Designing an antibody Fv against bacterial ATP synthase F1 subunit epsilon

The target is ATP synthase F1 subunit epsilon from bacteria, possibly a single domain of it: MNLQLITPESAIFKGEVSSVTLPGEMGQLTVLPGHTVLLAKLASGKAKFTAKEGEKVYTLGPGTLEVSNDKVTVLVASATAQ

The starting Fv, with its heavy and light chains each numbered sequentially, is: VH: EVQLVQSGPELKKPGASVKVSCKASGYNFAIMILNWVRQAPGQGLEWMGWIVVLFDKRTYADDFKGRFVFSLDTSVSTAYLQISSLKAEDTAVYYCERESPPSNWGQGTLVTVSS VL: DIQVTQSPSSLSASVGDRVTITCITSTDSGKGLNWYQQKPGKVPKLLISGASNLQPGVPSRFSGSGSGTDFTLTISSLQPEDVATYYCLQDDKNVNTFGQGTKVEIK

This is the structural model for those sequences.
């Protein structure tokens, strides 16, 4: 599963992940490989994902999530590493 | 159904400018990520760069920094590629493509630069 | 500077043959590698994303494998409609890069 995490300033992360947990507007959501197509709004909150180099945690501003065919695209106002 | 419809073919002289349009429909344009791809006659595909519509964030491959400019008009769900100071080697088909599986390609725009 | 090298540059095979195309990237892309098909006179079409994810409507004779720097597109039984040029694309954080293409023809 591939994640791209993009803010207005930069592409924060682009790479393979085994899982992504995000602050959905309606609550926490987790994306795993094989997830169905999803378009959702994201609230401000913590995101967590597992990359080859280990677990990464970010504090996100609000934004959008698109999941399609194991591509996860996260467009958010801000992303700050924890 | 997502569709990308590009402007028609262009015949230009060296030194002129051209603006290729790519109109999107069937999806929320504001959240699209669009690639621009060039293919010279009989040659392979070249990735020119991309634009994140939500942020108007433009990224160019090194060979396309300078005379090539991406832009948007969100009121008409349209992305643009402008090429200034046209050279004969700019003769190519220019594609816009939506970055997300399943991807969608515009039909291509042939730009011919000839004296 | 990212370089993506496909091999072979061209091939000719018979209907029913197994065809293998390789793509070698100069940097580790993980599974960030896509395969495209371009038939003569047509726009390109995405076949495989994320190294191995077959796109909707693509025949099951197409498959992709690999990770890191070495990737393979396989056509298990070549058909006449598979005459095309095939491209890999490395999906990198900053810049995407196409391979030079592999032209596939029928003998």
């Amino acid at each position: 599963m591939n994640l791209q995490l993009i803010t207005p300033e930069s592409a924060i992360f682009k790479g393979e992940v085994s899982s992504v947990t995000l602050p959905g507007e309606m609550g926490q959501l987790t994306v795993l490989p094989g997830h169905t197509v999803l378009l959702a709004k994201l609230a401000s909150g913590k995101a967590k994902f597992t990359a080859k180099e280990g677990e990464k945690v970010y504090t996100l501003g609000p934004g959008t999530l698109e999941v399609s065919n194991d591509k996860v695209t996260v467009l958010v106002a801000s992303a700050t590493a924890q | 159904e997502v569709q990308l419809v590009q402007s028609g073919p262009e015949l230009k002289k060296p030194g002129a400018s051209v603006k290729v349009s790519c109109k999107a429909s069937g999806y929320n344009f504001a959240i699209m990520i669009l690639n621009w791809v060039r293919q010279a006659p009989g040659q392979g595909l070249e990735w020119m760069g991309w634009i994140v519509v939500l942020f108007d964030k433009r990224t160019y491959a090194d060979d396309f920094k300078g005379r090539f400019v991406f832009s948007l008009d969100t009121s008409v769900s349209t992305a643009y590629l402008q090429i200034s100071s046209l050279k004969a080697e700019d003769t190519a088909v220019y594609y816009c493509e939506r970055e997300s599986p399943p991807s969608n390609w515009g039909q291509g725009t042939l730009v011919t630069v000839s004296s | 500077d990212i370089q993506v090298t496909q091999s072979p540059s061209s091939l000719s095979a018979s209907v029913g043959d197994r065809v293998t195309i390789t793509c070698i990237t100069s940097t580790d892309s993980g599974k960030g590698l896509n395969w495209y098909q371009q038939k003569p006179g047509k726009v390109p079409k995405l076949l495989i994303s994320g190294a191995s994810n077959l796109q909707p409507g693509v025949p099951s004779r197409f498959s992709g494998s690999g990770s890191g720097t070495d990737f393979t597109l396989t056509i298990s039984s070549l058909q006449p409609e598979d005459v095309a040029t095939y491209y890999c694309l490395q999906d990198d954080k900053n810049v995407n890069t196409f391979g030079q293409g592999t032209k596939v023809e029928i003998k």

All structures and effects described here come from comparing computed models of the complex, and none has been measured.

Heavy Phe55, in CDR-H2, lies against the target's Ile6, Thr7, Pro8, Leu75 and Val76. What does heavy F55L do? It is predicted to impair binding severely, and the mutant cannot be placed on the target with any certainty. Leucine is also hydrophobic, but it probably covers less of this largely nonpolar patch than a flat aromatic ring does. The starting design is kept.

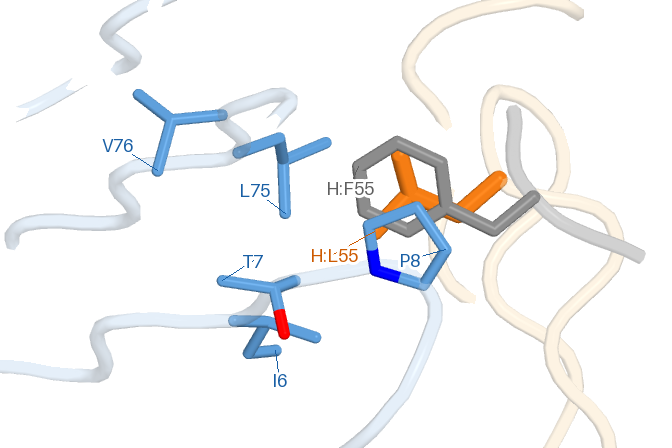
Heavy F55L is shown with target Ile6, Thr7, Pro8, Leu75 and Val76, with the old side chain gray, the new one orange and target residues blue. Here and below, any dashes link polar atoms that lie close in one sampled model; the text goes by what most predictions agree on, which may be fewer bonds.

Nearby, heavy Val52 touches the target's Ile6 and Leu75. How does heavy V52R fare? The calculation strongly disfavors it and yields no reliable arrangement of the complex. Arginine is much longer than valine and carries a charge, so it may find neither room nor a polar partner between these aliphatic side chains. Valine stays.

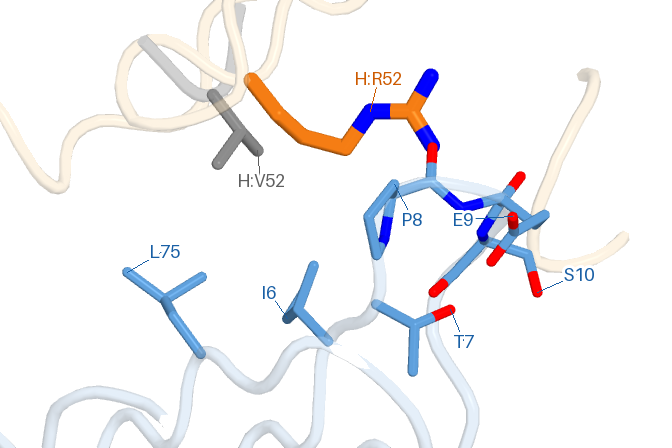
Heavy V52R is shown with target Ile6 through Ser10 and Leu75.

In CDR-H3, heavy Glu99 forms a salt bridge with the target's Lys71. What follows from heavy E99D, which shortens the side chain by one carbon? The modelled interface improves. Asp99 keeps the salt bridge and adds a hydrogen bond to the target's Gln4, suggesting that the shorter acid holds its carboxylate where both partners can reach it. This mutant becomes the best design so far.

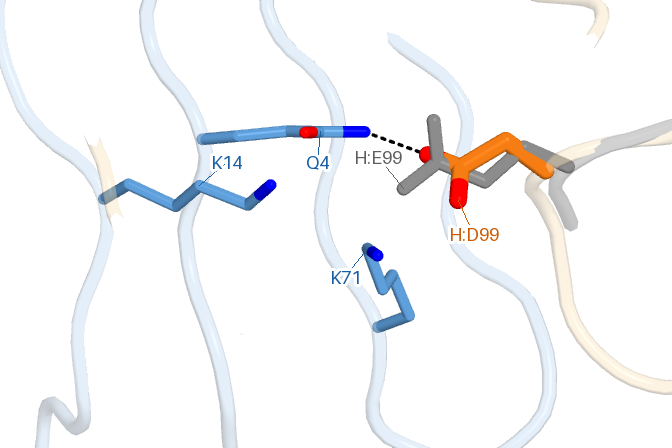
Heavy E99D is shown with target Gln4, Lys14 and Lys71.

Light Asp91, in CDR-L3, makes salt bridges with the target's Lys14 and Lys71. What is the effect of light D91N? The mutant is far less likely to bind, by the model, and its position on the target is uncertain. Asparagine has nearly the shape of aspartate but is neutral, so the likely cause is the loss of negative charge beside the lysines. Asp91 is retained.

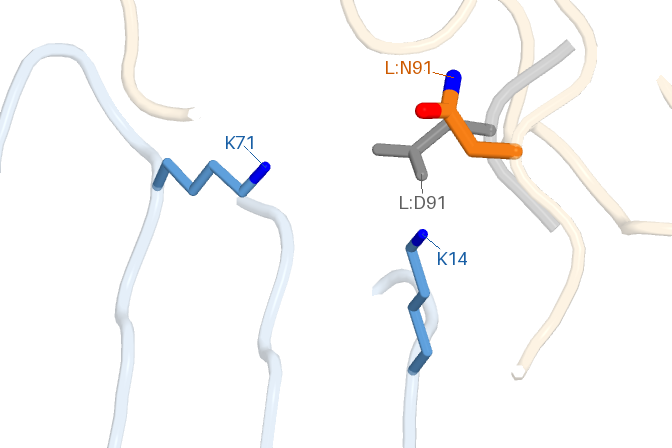
Light D91N is shown with target Lys14 and Lys71.

What happens when heavy Val52, the neighbor of target Ile6 and Leu75, undergoes the aromatic replacement V52W? The mutant is predicted to bind much worse, with no dependable model of the complex. Tryptophan is uncharged, so its result alongside that of arginine points to bulk as a shared problem. The replacement is dropped.

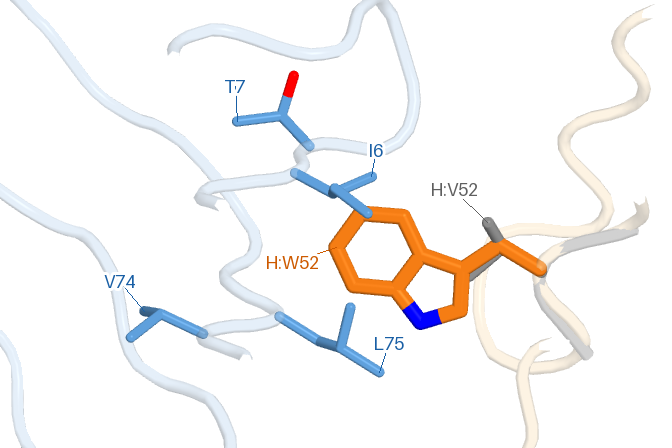
Heavy V52W, laid onto the earlier design's pose, is shown with target Ile6, Thr7, Val74 and Leu75.

Light Gly32, in CDR-L1, has no consistent contact with the target. What does light G32L bring? It is predicted to improve binding. Leu32 rests against the target's Asn2, Lys14 and Gly15, and heavy Trp50 now also meets Lys14, although light Asp91 loses its salt bridge to Lys71. Leucine probably fills space that glycine leaves empty, since even polar residues offer backbone and aliphatic carbons to lean on. The replacement joins heavy E99D in the best design so far.

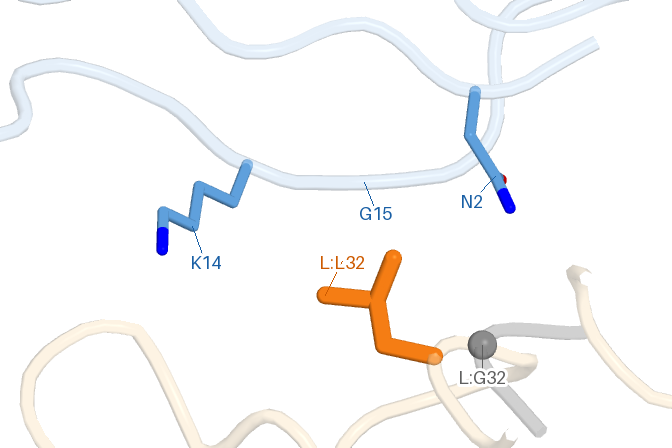
Light G32L is shown with target Asn2, Lys14 and Gly15.

Heavy Lys57, in CDR-H2, now hydrogen bonds to the backbone of target Glu9 and touches Ser10. How does heavy K57L compare? The calculation favors it. Leu57 lies against Glu9 and Ser10, and its shape may fit this bend in the target well enough to outweigh the lost hydrogen bond. Other contacts shift too: light Asp28 gains a salt bridge to target Lys52, heavy Asp99 gains a backbone hydrogen bond to Lys71, and heavy Val52 trades Leu75 for Ile6. The benefit may therefore not be wholly local. Heavy K57L is added to the best design so far.

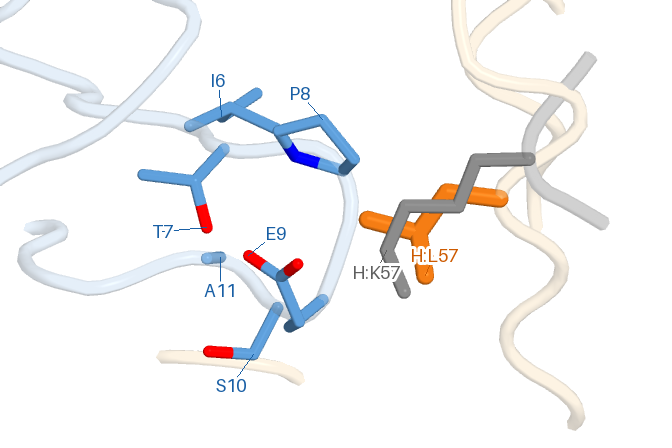
Heavy K57L is shown with target Ile6 through Ala11.

Light Pro56, in CDR-L2, only grazes the target's Asn69. Where does light P56L lead? Predicted binding is essentially unchanged. Leu56 makes no lasting contact, so this position appears too peripheral for the replacement to matter. Proline stays.

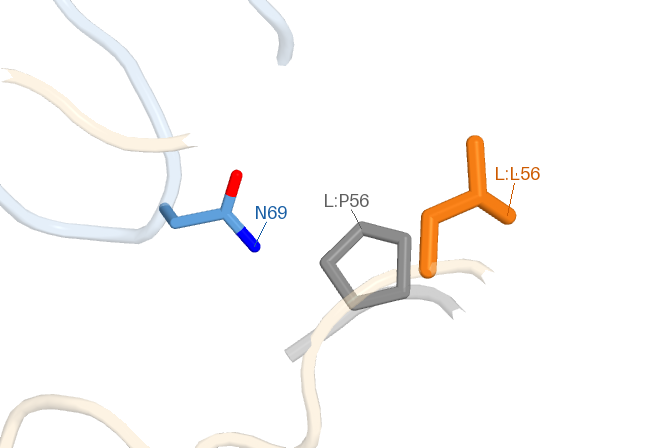
Light P56L is shown with target Asn69.

Heavy Pro101, in CDR-H3, makes a backbone hydrogen bond to target Ser68 and sits against Asn69 and Lys71. What comes of heavy P101R? The mutant is about as likely to bind as before, by the model. Arg101 keeps those contacts but brings positive charge close to Lys71. Light Ser49 and Gln55 gain hydrogen bonds to target Asp70 and Asn69, while heavy Asp99 and Ser100 lose hydrogen bonds to Lys71 and Glu66. The gains and losses seem to cancel, and the replacement is not adopted.

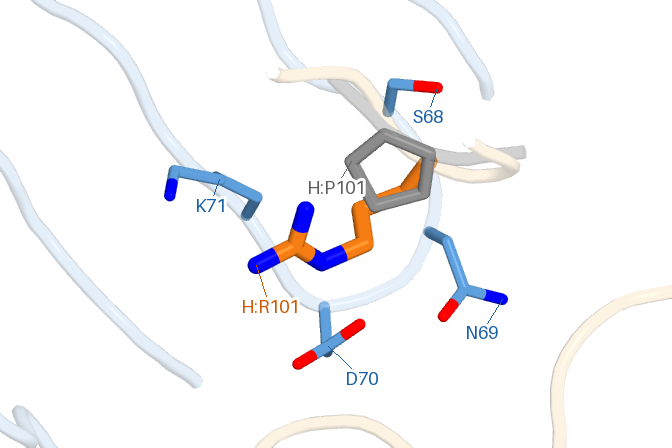
Heavy P101R is shown with target Ser68, Asn69, Asp70 and Lys71.

In the best design so far, heavy Phe55 still covers target Ile6, Thr7, Pro8, Leu75 and Val76. What does heavy F55L do in this new background? The modelled interface deteriorates, though less sharply than in the starting design. Leu55 no longer reaches Val76, and heavy Trp50 loses touch with Gln4. A few contacts appear elsewhere, including heavy Val52 with Leu75. The replacements adopted in the meantime may help hold the complex together, but the ring still seems to fit best and is kept.

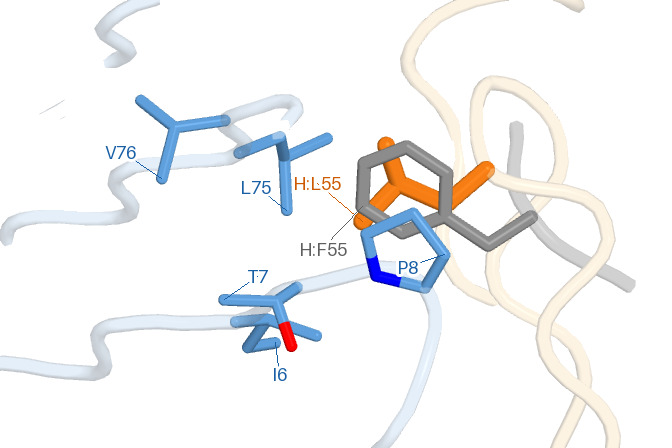
Heavy F55L is shown with target Ile6, Thr7, Pro8, Leu75 and Val76.

Heavy Leu57 leans on the target's Glu9 and Ser10. What is the result of heavy L57G? The mutant is predicted to bind worse. Gly57 has no stable contact, and heavy Trp50 and Val52 slip away from target Gln4 and Ile6, though Val52 picks up Leu75. This suggests that leucine contributes its own surface, beyond simply removing lysine's charge; glycine may also loosen the loop. Leu57 remains.

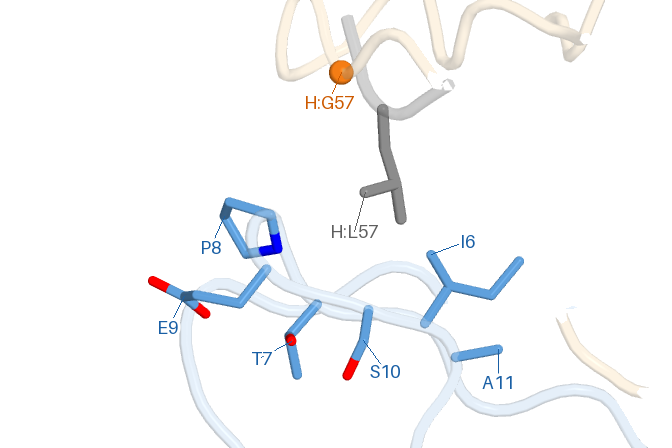
Heavy L57G is shown with target Ile6 through Ala11.

Heavy Ser100, in CDR-H3, hydrogen bonds to the target's Glu66. How does the calculation judge heavy S100R? It disfavors the replacement. Arg100 does form a salt bridge with Glu66 and a hydrogen bond to Ser68, but heavy Arg98 loses its own salt bridge to Glu66, and heavy Asp99 loses its hydrogen bonds to Gln4 and Lys71. The new arginine appears to compete for an acid that is already paired, unsettling its neighbors. Serine is kept.

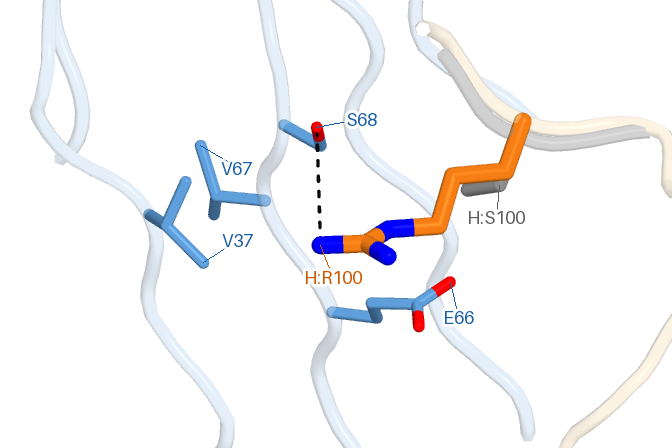
Heavy S100R is shown with target Val37, Glu66, Val67 and Ser68.

Heavy Pro101 meets target Ser68 through the backbone and also touches Asn69 and Lys71. What does the acidic replacement heavy P101D do? The calculation is indifferent to it. Asp101 preserves those contacts but forms no salt bridge with Lys71, and a few polar contacts elsewhere fade, including that of heavy Ser100 with Glu66. Since proline, arginine and aspartate fare alike, this position probably works mainly through its backbone. Proline is left in place.

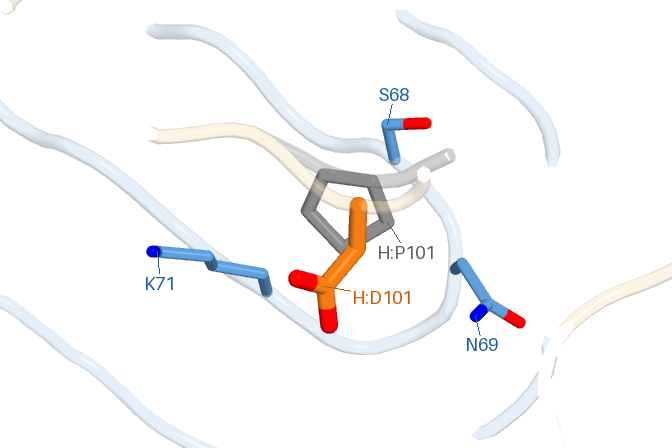
Heavy P101D is shown with target Ser68, Asn69 and Lys71.

The next residue, heavy Pro102, just brushes the target's Ser68 and Asn69. What is the effect of heavy P102A? It is predicted to impair binding. Ala102 still skims Asn69, but the side contacts of heavy Pro101 move from Asn69 and Lys71 to Glu66 and Ser68. The rigid ring at 102 may set the shape of CDR-H3, which would make it matter despite so little direct contact. The mutant is set aside.

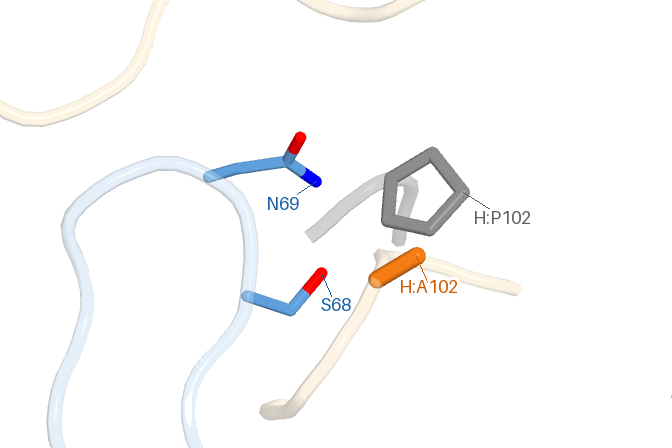
Heavy P102A is shown with target Ser68 and Asn69.

Heavy Ile33, in CDR-H1, makes glancing contact with target Gln4, Ile6, Thr73 and Leu75. How does heavy I33T turn out? The mutant is less likely to bind, by the model. Thr33 has no regular contact, and heavy Leu57 loses Glu9. A smaller, more polar side chain plausibly leaves a gap beside the hydrophobic patch. Isoleucine stays.

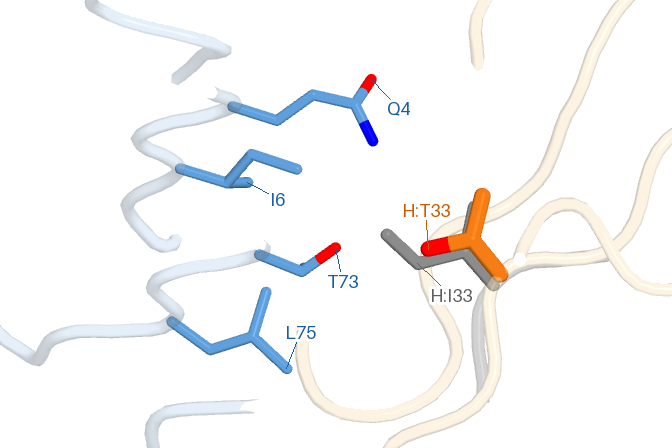
Heavy I33T is shown with target Gln4, Ile6, Thr73 and Leu75.

What happens when heavy Phe55, spread across target Ile6, Thr7, Pro8, Leu75 and Val76, is changed by F55A? The modelled interface deteriorates sharply. Ala55 reaches only Pro8, and heavy Leu57 again loses Glu9. In this background the penalty grows as the side chain shrinks from phenylalanine through leucine to alanine, consistent with coverage of the patch being what counts. Phe55 is retained.

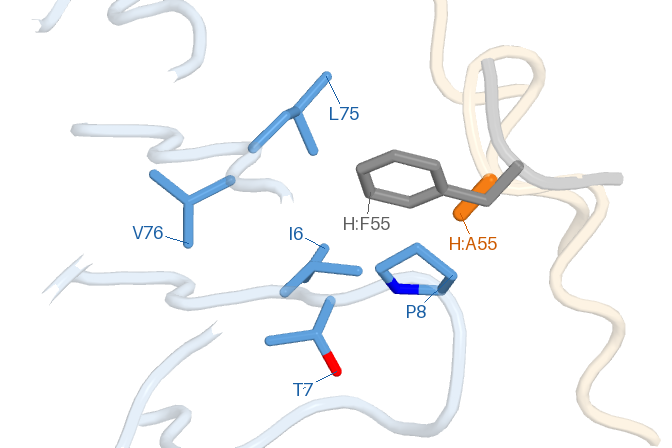
Heavy F55A is shown with target Ile6, Thr7, Pro8, Leu75 and Val76.

Heavy L57I swaps the leucine beside target Glu9 and Ser10 for its isomer. What does that do? The mutant is predicted to bind far worse. Ile57 touches Pro8 instead of Glu9 and Ser10. Isoleucine branches closer to the backbone, which may misdirect it or strain the loop, although the contacts do not explain why it costs more than glycine. Leucine is kept.

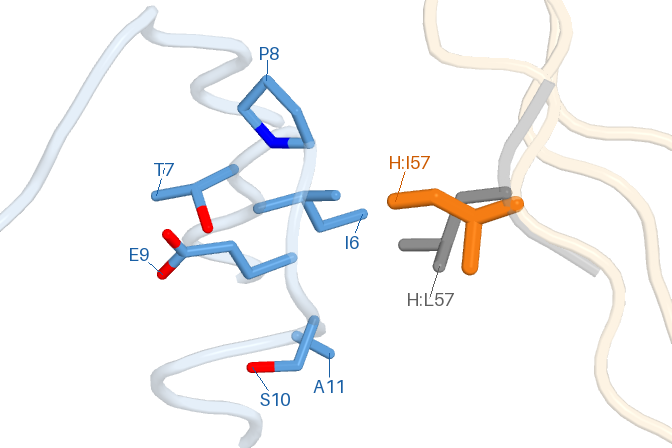
Heavy L57I is shown with target Ile6 through Ala11.

Heavy Val52 currently touches only the target's Ile6. What comes of adding one carbon with heavy V52I? The calculation disfavors it. Ile52 reaches both Ile6 and Leu75, and some polar contacts form elsewhere, but heavy Leu57 loses Glu9 and Ser10 and heavy Trp50 loses Gln4. As with arginine and tryptophan, the extra volume seems not to fit, here perhaps nudging CDR-H2 off its other contacts. Valine stays.

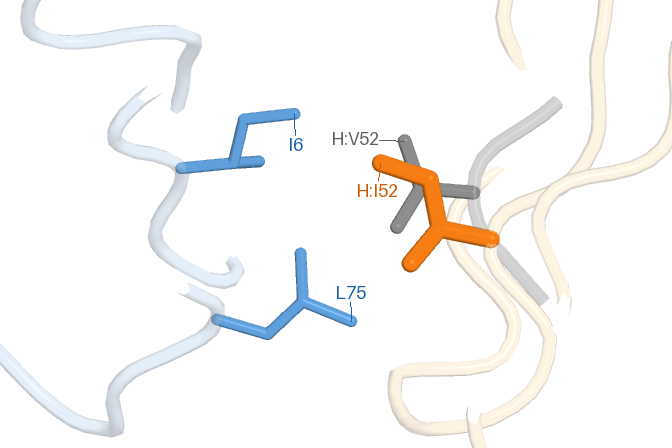
Heavy V52I is shown with target Ile6 and Leu75.

The best design overall carries heavy K57L/E99D and light G32L. It has a confidently modelled interface and is predicted to bind far better than the starting Fv.

Its sequence is: VH: EVQLVQSGPELKKPGASVKVSCKASGYNFAIMILNWVRQAPGQGLEWMGWIVVLFDLRTYADDFKGRFVFSLDTSVSTAYLQISSLKAEDTAVYYCERDSPPSNWGQGTLVTVSS VL: DIQVTQSPSSLSASVGDRVTITCITSTDSGKLLNWYQQKPGKVPKLLISGASNLQPGVPSRFSGSGSGTDFTLTISSLQPEDVATYYCLQDDKNVNTFGQGTKVEIK

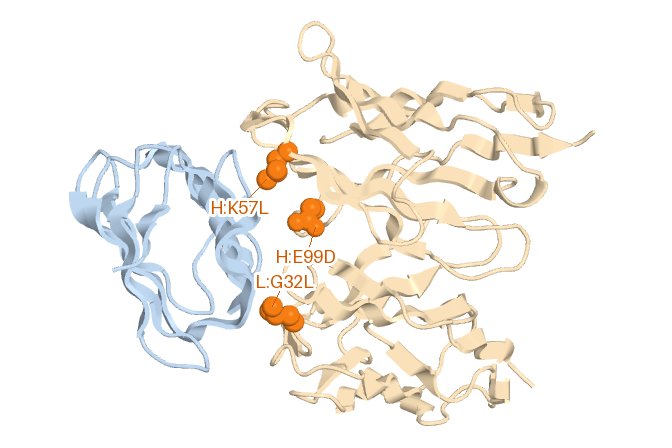
The whole final complex is shown with the target pale blue, the binder pale orange and the side chains that differ from the start as orange spheres.

The predictions favor a binder that closely covers the target's hydrophobic patch around Ile6, Pro8, Leu75 and Val76. That means an aromatic ring at heavy 55, a compact valine at heavy 52 and an isoleucine at heavy 33, with heavy Trp50 and Leu54 also in contact, though untested. Leucine suits the edges: at heavy 57 against target Glu9 and Ser10, and at light 32, which ends up against target Asn2, Gly15 and Glu16.

On the polar side, the models prefer short acids facing the target's lysines, with heavy Asp99 at Lys71 and Gln4, and light Asp91 at Lys14 and Asn2. Target Glu66 is already served by heavy Tyr27, Arg98 and Ser100, and proline is preferred to alanine at heavy 102. Heavy 101 and light 56 tolerate the replacements tried, without gain. The calculations argue against shrinking heavy 55 or 33, enlarging heavy 52, using glycine or isoleucine at heavy 57, neutralizing light 91, and crowding Glu66 with another arginine.